# A minibinder for a RinA family phage transcriptional regulator

A tryptophan on a loop is the most distinctive residue at this site on a RinA family phage transcriptional regulator. Most of the site is helical, mixing hydrophobic side chains with glutamates and arginines. All structures here are modelled, and every statement about binding is a prediction drawn from those models, with nothing measured.

Target sequence: MKITRDMLNNYRRLKREIPILEAELVEMKKGDNGFNNSTIFDYRDGYPRPQSVVGFDWPLYEHRKKVLNSKKERVKAVERWINSIEDGQTRCVFRMFYVEGMNWVKIASEVGYSKSPDYPRLMLRDKYLKERNIL

Starting binder, 66 residues: SELEREADEALKTISDAQKTSDDPEIFSIMKNYLQGYKNQYKQGKISAEQLREAISFFLGLSKRLN

Backbone model:
Amino acid sequence: MKITRDMLNNYRRLKREIPILEAELVEMKKGDNGFNNSTIFDYRDGYPRPQSVVGFDWPLYEHRKKVLNSKKERVKAVERWINSIEDGQTRCVFRMFYVEGMNWVKIASEVGYSKSPDYPRLMLRDKYLKERNIL
Amino acid sequence: SELEREADEALKTISDAQKTSDDPEIFSIMKNYLQGYKNQYKQGKISAEQLREAISFFLGLSKRLN
């Protein structure tokens, strides 16, 4: 999977969405939320007709599971890509910004550029992304 | 509608829990999801029972995370 700027920028949001979606799947599997008398609308007459159905809603579950797995794969791809950065300082800057969510002033202080606060953003993050054609 | 009012009250409860959270971003995500379910209910795309289940789920989740 090729890394994009959108994947990097969405990493922290996806990390938070995953446990919500996992909890949703767990709730579907419980007896009072996972098996219900679903209303299945029969459209033979051109309008809904409710029917009581005993059983698990497998199409909805499989859809939600597919969405969850897709989000997990994007998170894993970002983590692997950041871990593959060979320059230790550049790798730390990417972790501080995209994984930990640090602002650039704090990042600059942590990597020893307090007097050059734009350096890690421009010369370590932006330059690295440009050199790899990450759009 | 009474159910839409319940959804709005749940959104407020989640917002209140967010104020004391170590990670307010997860609460923002939960509110966005619940708002989405409310909108689908208003559009007739989900049932009242489905919206009620979503309300109960997000209230429970916000309590566990607070």

Each trial is made from, and compared with, the current lead, initially the starting binder.

## Helix 2 and the target's Ile20 face

Trial 1 puts tryptophan in place of binder Ile26 and lysine in place of Tyr33, and predicted binding is much weaker. Ile26 lies against target Arg16 and Ile20, while Tyr33 hydrogen-bonds to target Glu17 and covers Ile20 and Leu21. The variant has no reliable placement; added bulk or the lost ring could be responsible.

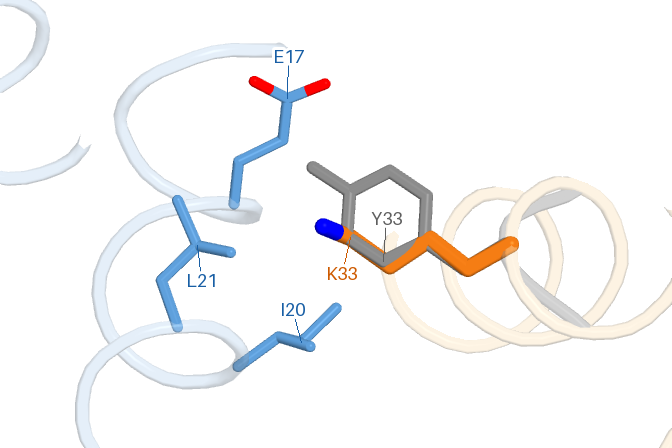
Lysine in place of Tyr33, laid onto the earlier pose near Glu17, Ile20 and Leu21, with the old side chain gray, the new one orange and target residues blue. The close-ups each come from a single predicted structure, whose polar contacts are dashed; the text goes by what most predictions agree on, which may be fewer bonds.

Trial 2, with tyrosine in place of binder Asp23 and tryptophan in place of Tyr37, is expected to hurt badly. Asp23 forms a salt bridge with target Arg16, and Tyr37 hydrogen-bonds to target Glu24 and Arg64. The replacements remove both the charge and that hydroxyl, and no dependable pose emerges.

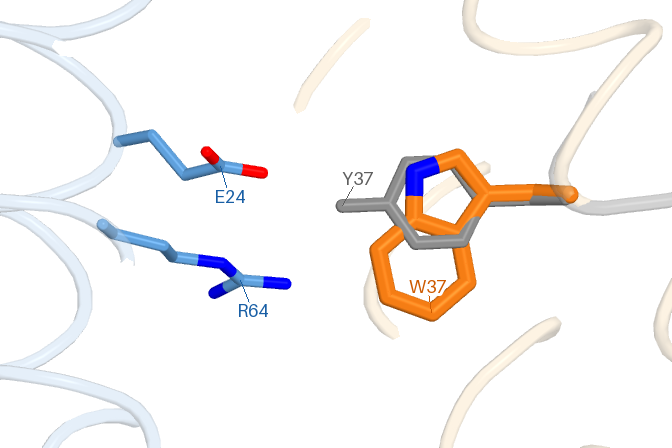
Tryptophan in place of Tyr37, laid onto the earlier pose near target Glu24 and Arg64.

With glutamine in place of binder Asp23 and arginine in place of Phe57, trial 3 underperforms in silico. Phe57, on helix 3, rests against target Ala23, Glu24 and Glu27. Arginine might suit those acids, but it gives up a flat hydrophobic face, while glutamine forfeits the salt bridge. Docking is uncertain.

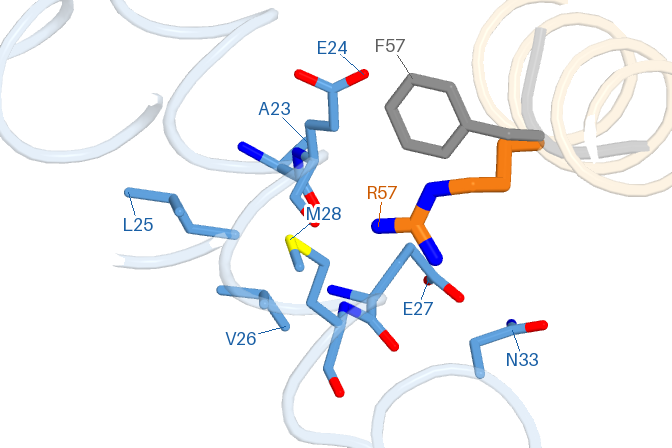
Arginine in place of Phe57, laid onto the earlier pose near target Ala23, Glu24 and Glu27.

Trial 4 uses threonine in place of binder Ile26 and leucine in place of Met30, and is expected to be a weaker binder. Both original residues touch target Ile20. Shorter side chains may cover it less well, though the model settles on no clear pose.

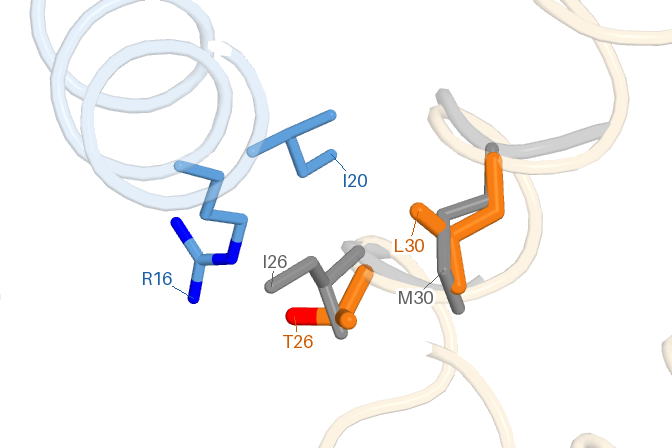
Threonine in place of Ile26 and leucine in place of Met30, laid onto the earlier pose near target Arg16 and Ile20.

In trial 5, histidine in place of binder Tyr33 and glutamate in place of Gln50 make the modelled interaction much weaker. The smaller ring alters the contact with target Glu17, Ile20 and Leu21, while Gln50 has no lasting partner to lose. Without a trustworthy pose, the cause stays open.

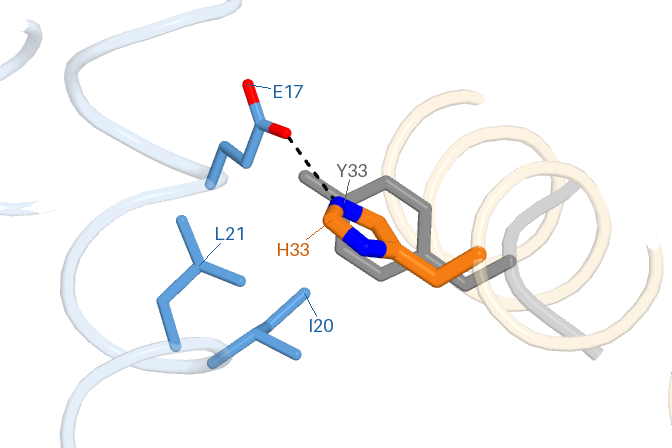
Histidine in place of Tyr33, with target Glu17, Ile20 and Leu21.

Trial 6 has arginine in place of binder Ile26 and glutamine in place of Glu53. Predicted binding is far weaker. Glu53 holds no steady contact, whereas position 26 would bring a positive charge beside target Arg16 and Ile20. That mismatch is plausible but unconfirmed, since the variant cannot be placed reliably.

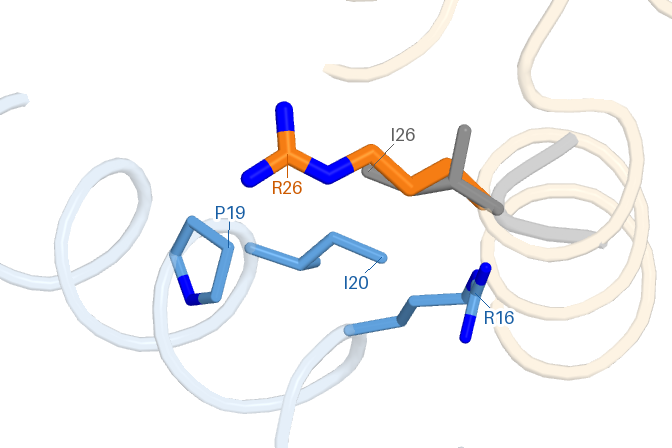
Arginine in place of Ile26, laid onto the earlier pose near target Arg16, Pro19 and Ile20.

Tyrosine in place of binder Asp23 and asparagine in place of Tyr33 are expected to hurt greatly in trial 7. The charge facing target Arg16 and the ring over target Leu21 disappear together, and the binding mode is unresolved.

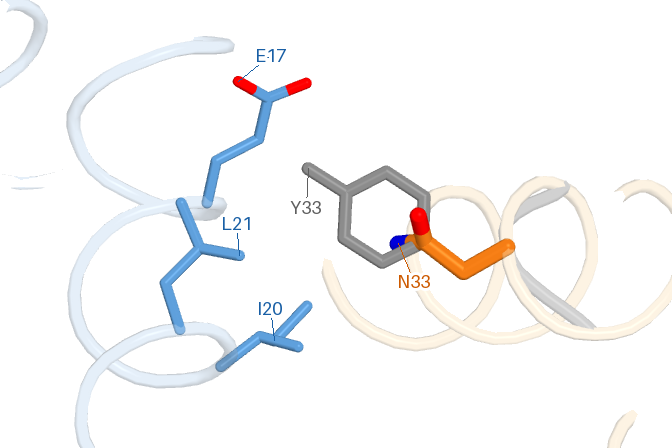
Asparagine in place of Tyr33, laid onto the earlier pose near target Glu17, Ile20 and Leu21.

Trial 8, with asparagine in place of binder Ile26 and phenylalanine in place of Tyr37, underperforms heavily in silico. Asparagine is a polar partner for target Ile20, and phenylalanine lacks the hydroxyl to bond with target Glu24 and Arg64. Either could explain why no convincing pose appears.

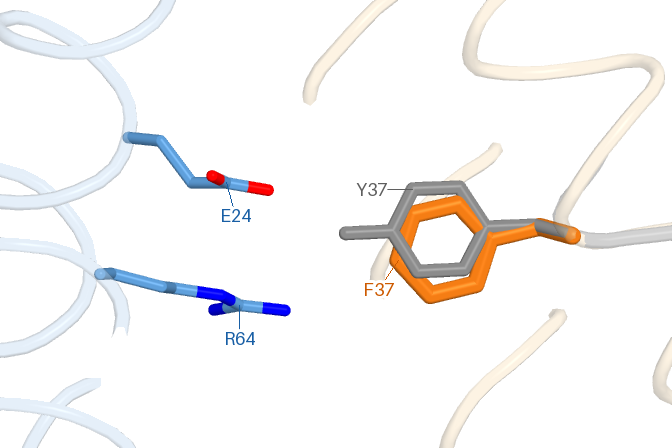
Phenylalanine in place of Tyr37, laid onto the earlier pose near target Glu24 and Arg64.

Trial 9 combines histidine in place of binder Tyr33 with glutamine in place of Gly36, and predicted binding is stronger. His33 leaves target Ile20, keeps Glu17 and Leu21, and adds a hydrogen bond to Glu24. Gln36 bonds to target Arg64, where glycine offered nothing.

The pose shifts, bringing binder Tyr37, Ile46 and Phe58 against target Met28, Leu60 and Glu24, respectively. Binder Glu25 loses its salt bridge to target Arg12, and binder Leu61 leaves Ile20. Given trial 5, histidine's effect seems to depend on the accompanying replacement. Both changes enter the current lead.

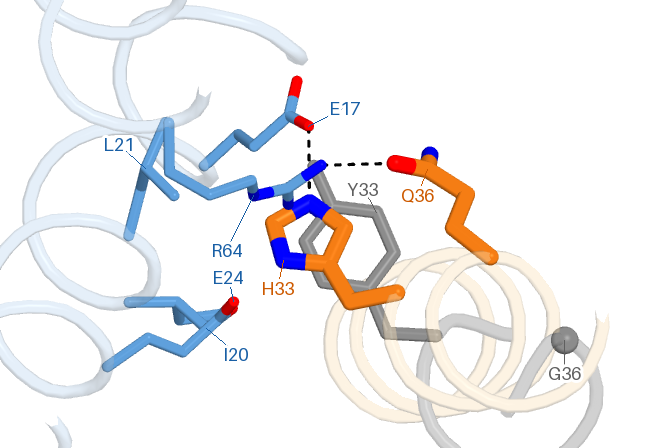
Histidine in place of Tyr33 and glutamine in place of Gly36, with target Glu17, Ile20, Leu21, Glu24 and Arg64.

## Helix 3 and the edge of the site

Aspartate in place of binder Gln40 and leucine in place of Glu53 weaken the modelled interaction in trial 10. Gln40 grazes target Leu60 and His63, but Asp40 keeps no contact. Leu53 reaches target Gly34 and Phe35, and binder Tyr37 leans on Arg64. These gains apparently do not offset losing the binder's Gln36 bond and its packing against target Met28 and Leu60.

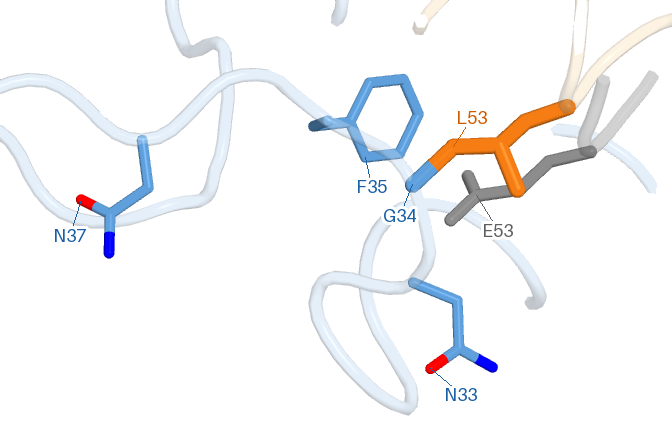
Leucine in place of Glu53, with target Asn33, Gly34, Phe35 and Asn37.

Trial 11, with proline in place of binder Tyr37 and arginine in place of Glu53, is expected to be a much weaker binder. Proline removes the contacts with target Glu24 and Met28 and probably distorts helix 2. The pose is too uncertain to assess the arginine.

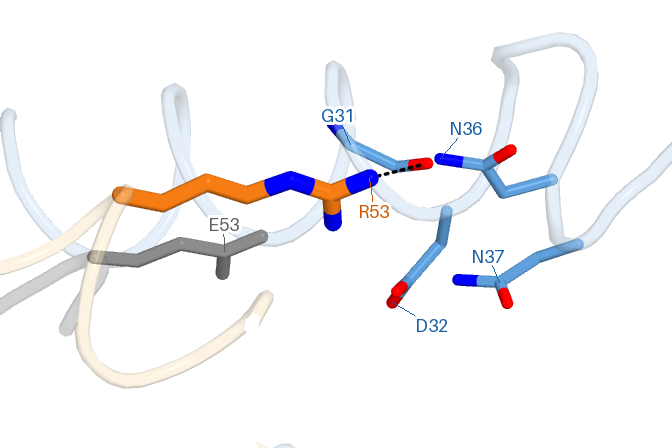
Arginine in place of Glu53, with target Gly31, Asp32, Asn36 and Asn37.

Trial 12 puts aspartate in place of binder Asn39 and glutamine in place of Glu53, and outperforms the current lead in silico by a wide margin. Position 39 has no stable contact before or after. Gln53 lies against target Glu27 and hydrogen-bonds to its backbone, an approach the old negative charge may have discouraged.

As the pose shifts, binder Gln40 takes over the bond to target Arg64 from Gln36, and Tyr37 trades packing against target Met28 for Arg64. Neither replacement is tested alone, and both are carried forward.

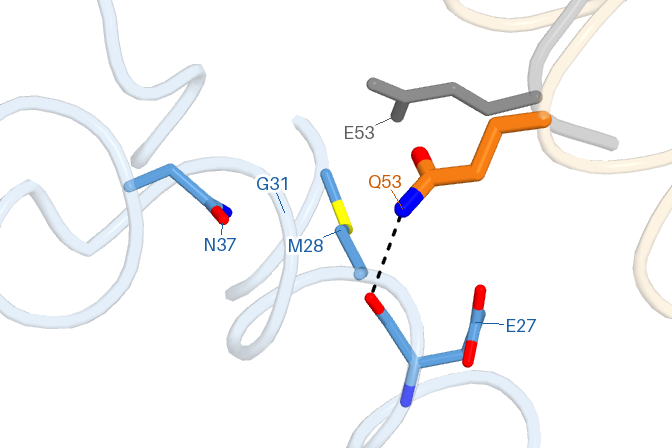
Glutamine in place of Glu53, with target Glu27, Met28, Gly31 and Asn37.

With arginine in place of binder Glu9 and glutamate in place of Gln50, trial 13 has far weaker predicted binding. Glu9 has no steady target partner, but Gln50 now hydrogen-bonds to target Asp57. Glutamate would set acid against acid, a possible reason that no firm pose is found.

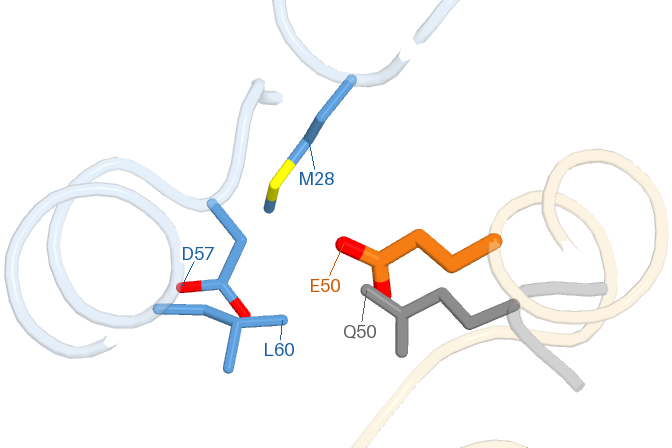
Glutamate in place of Gln50, with target Met28, Asp57 and Leu60.

## Helix 1 and the contacts along helices 2 and 3

Trial 14 has lysine in place of binder Arg5 and arginine in place of Lys12, and predicted binding is essentially unchanged. Both helix 1 positions keep their charge and stay out of steady contact. The current lead stands.

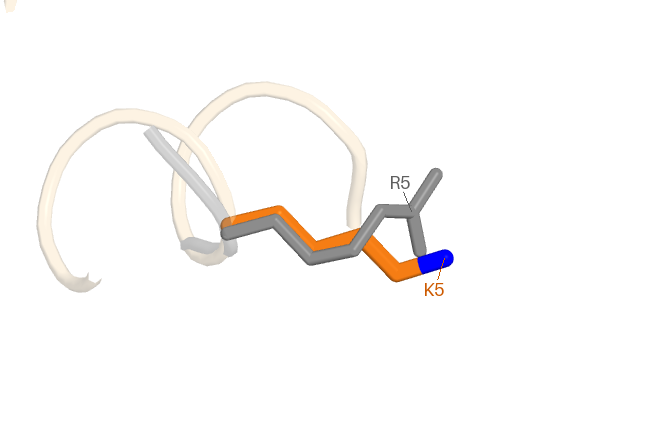
Lysine in place of Arg5, with no target residue near enough to draw.

Asparagine in place of binder His33 and glutamate in place of Gln53 are expected to hurt in trial 15. The binder adopts another pose, in which its Asn33 bonds to target Trp58 and the backbone of the target's own Asn33. The histidine's bonds to target Glu17 and Glu24 are gone, as is position 53's hold on Glu27.

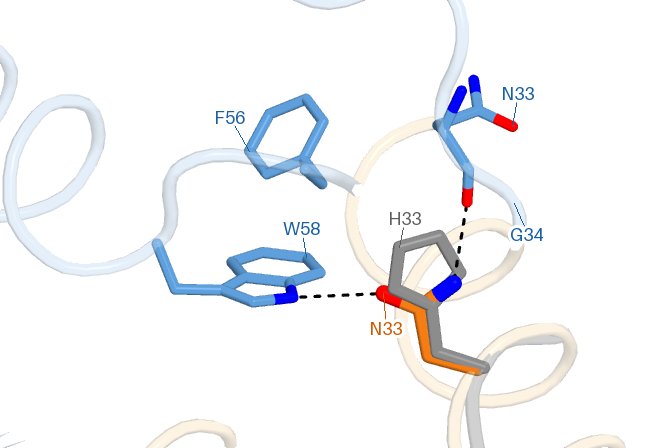
Asparagine in place of His33, with the old binder laid onto the new pose near target Asn33, Gly34, Phe56 and Trp58.

In trial 16, lysine in place of binder Arg5 and methionine in place of Gln40 make the modelled interaction stronger. Met40 gives up glutamine's bond to target Arg64 and settles against Trp58 and Leu60, which suit a flexible hydrophobic chain. In the shifted pose, binder Gln36 regains Arg64, Tyr37 meets target Met28 and Leu60, and Gln53 loses its backbone bond.

Lys5 makes no steady contact and was part of the neutral trial 14, so methionine is the likelier contributor. Both join the current lead.

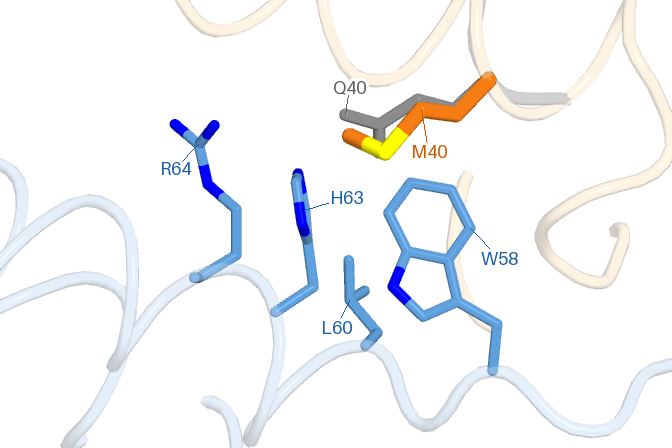
Methionine in place of Gln40, with the old binder laid onto the new pose near target Trp58, Leu60, His63 and Arg64.

Trial 17, with leucine in place of binder Gln36 and arginine in place of Gln53, performs about the same in silico. Leu36 only brushes target Arg64, losing the hydrogen bond. Where Gln53 skimmed the target's loop, Arg53 forms a salt bridge and backbone bond with target Glu27. Loss and gain may cancel, and neither replacement is kept.

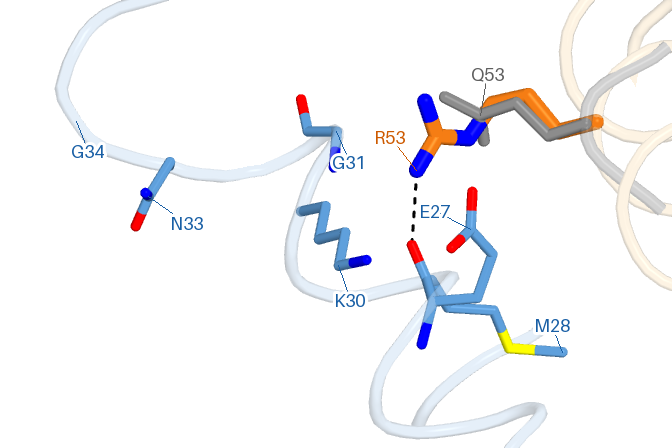
Arginine in place of Gln53, with target Glu27, Met28 and Gly31.

Trial 18 puts glutamine in place of binder Glu25 and methionine in place of Gly44, and predicted binding is much weaker. The salt bridge to target Arg16 disappears, and Gln25 meets target Lys29 in a different pose. Position 44 has no lasting contact either way, though losing glycine could strain its loop.

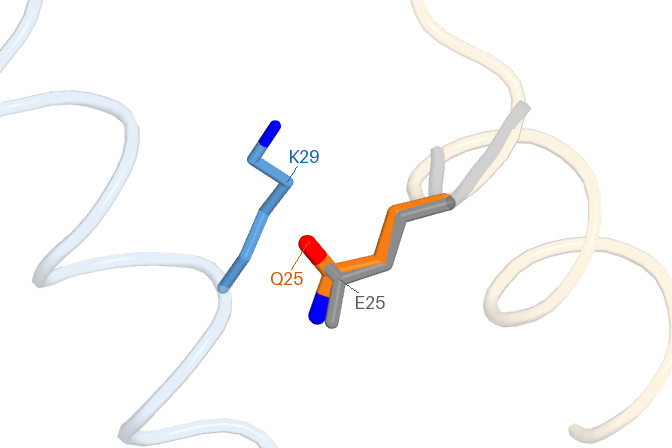
Glutamine in place of Glu25, with the old binder laid onto the new pose near target Lys29.

Glycine in place of binder His33 and tyrosine in place of Phe57 are expected to hurt severely in trial 19. Glycine keeps none of the contacts with target Glu17, Leu21 and Glu24. The binder docks differently, with Tyr57 against target Trp58 instead of Ala23, Glu24 and Glu27. Either change could drive the move.

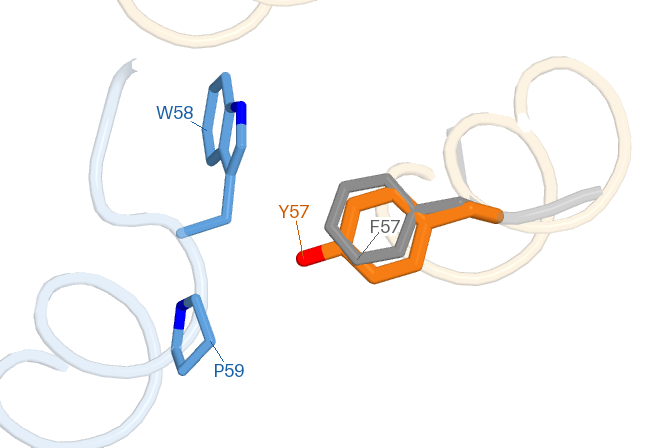
Tyrosine in place of Phe57, with the old binder laid onto the new pose near target Trp58 and Pro59.

## The whole interface

The best design comes from trial 16 and carries Lys5, His33, Gln36, Asp39, Met40 and Gln53. It is expected to be a much stronger binder than the start, and its interface is modelled with confidence.

Final sequence: SELEKEADEALKTISDAQKTSDDPEIFSIMKNHLQQYKDMYKQGKISAEQLRQAISFFLGLSKRLN

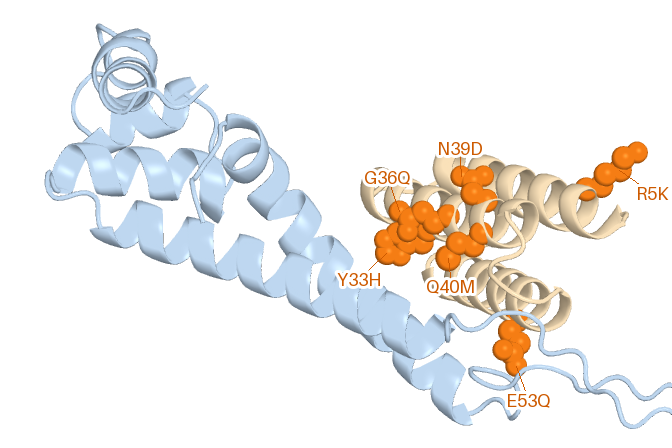
The final complex, with the target pale blue, the binder pale orange and side chains that differ from the start as orange spheres.

Because replacements come in pairs, preferences at single positions are inferences. The predictions favor acids at binder positions 23 and 25 facing target Arg16, and hydrophobic Ile26 and Ile29 over target Ile20. Centrally, they favor polar rings: binder His33 bridging target Glu17 and Glu24, and Tyr37 bonding to Glu24 and Arg64, with Gln36 also reaching Arg64.

Binder Phe57 and Phe58 supply aromatic packing around target Glu24. Target Trp58 and Leu60 appear to want nonpolar surface, provided by binder Met40 with help from Lys45, Ile46 and Gln50.

The predictions disfavor acids at binder positions 40, 50 and 53, and polar or oversized side chains at 26. They also argue against removing the charges facing target Arg16, the ring at binder position 33, or the binder's Tyr37 and Phe57.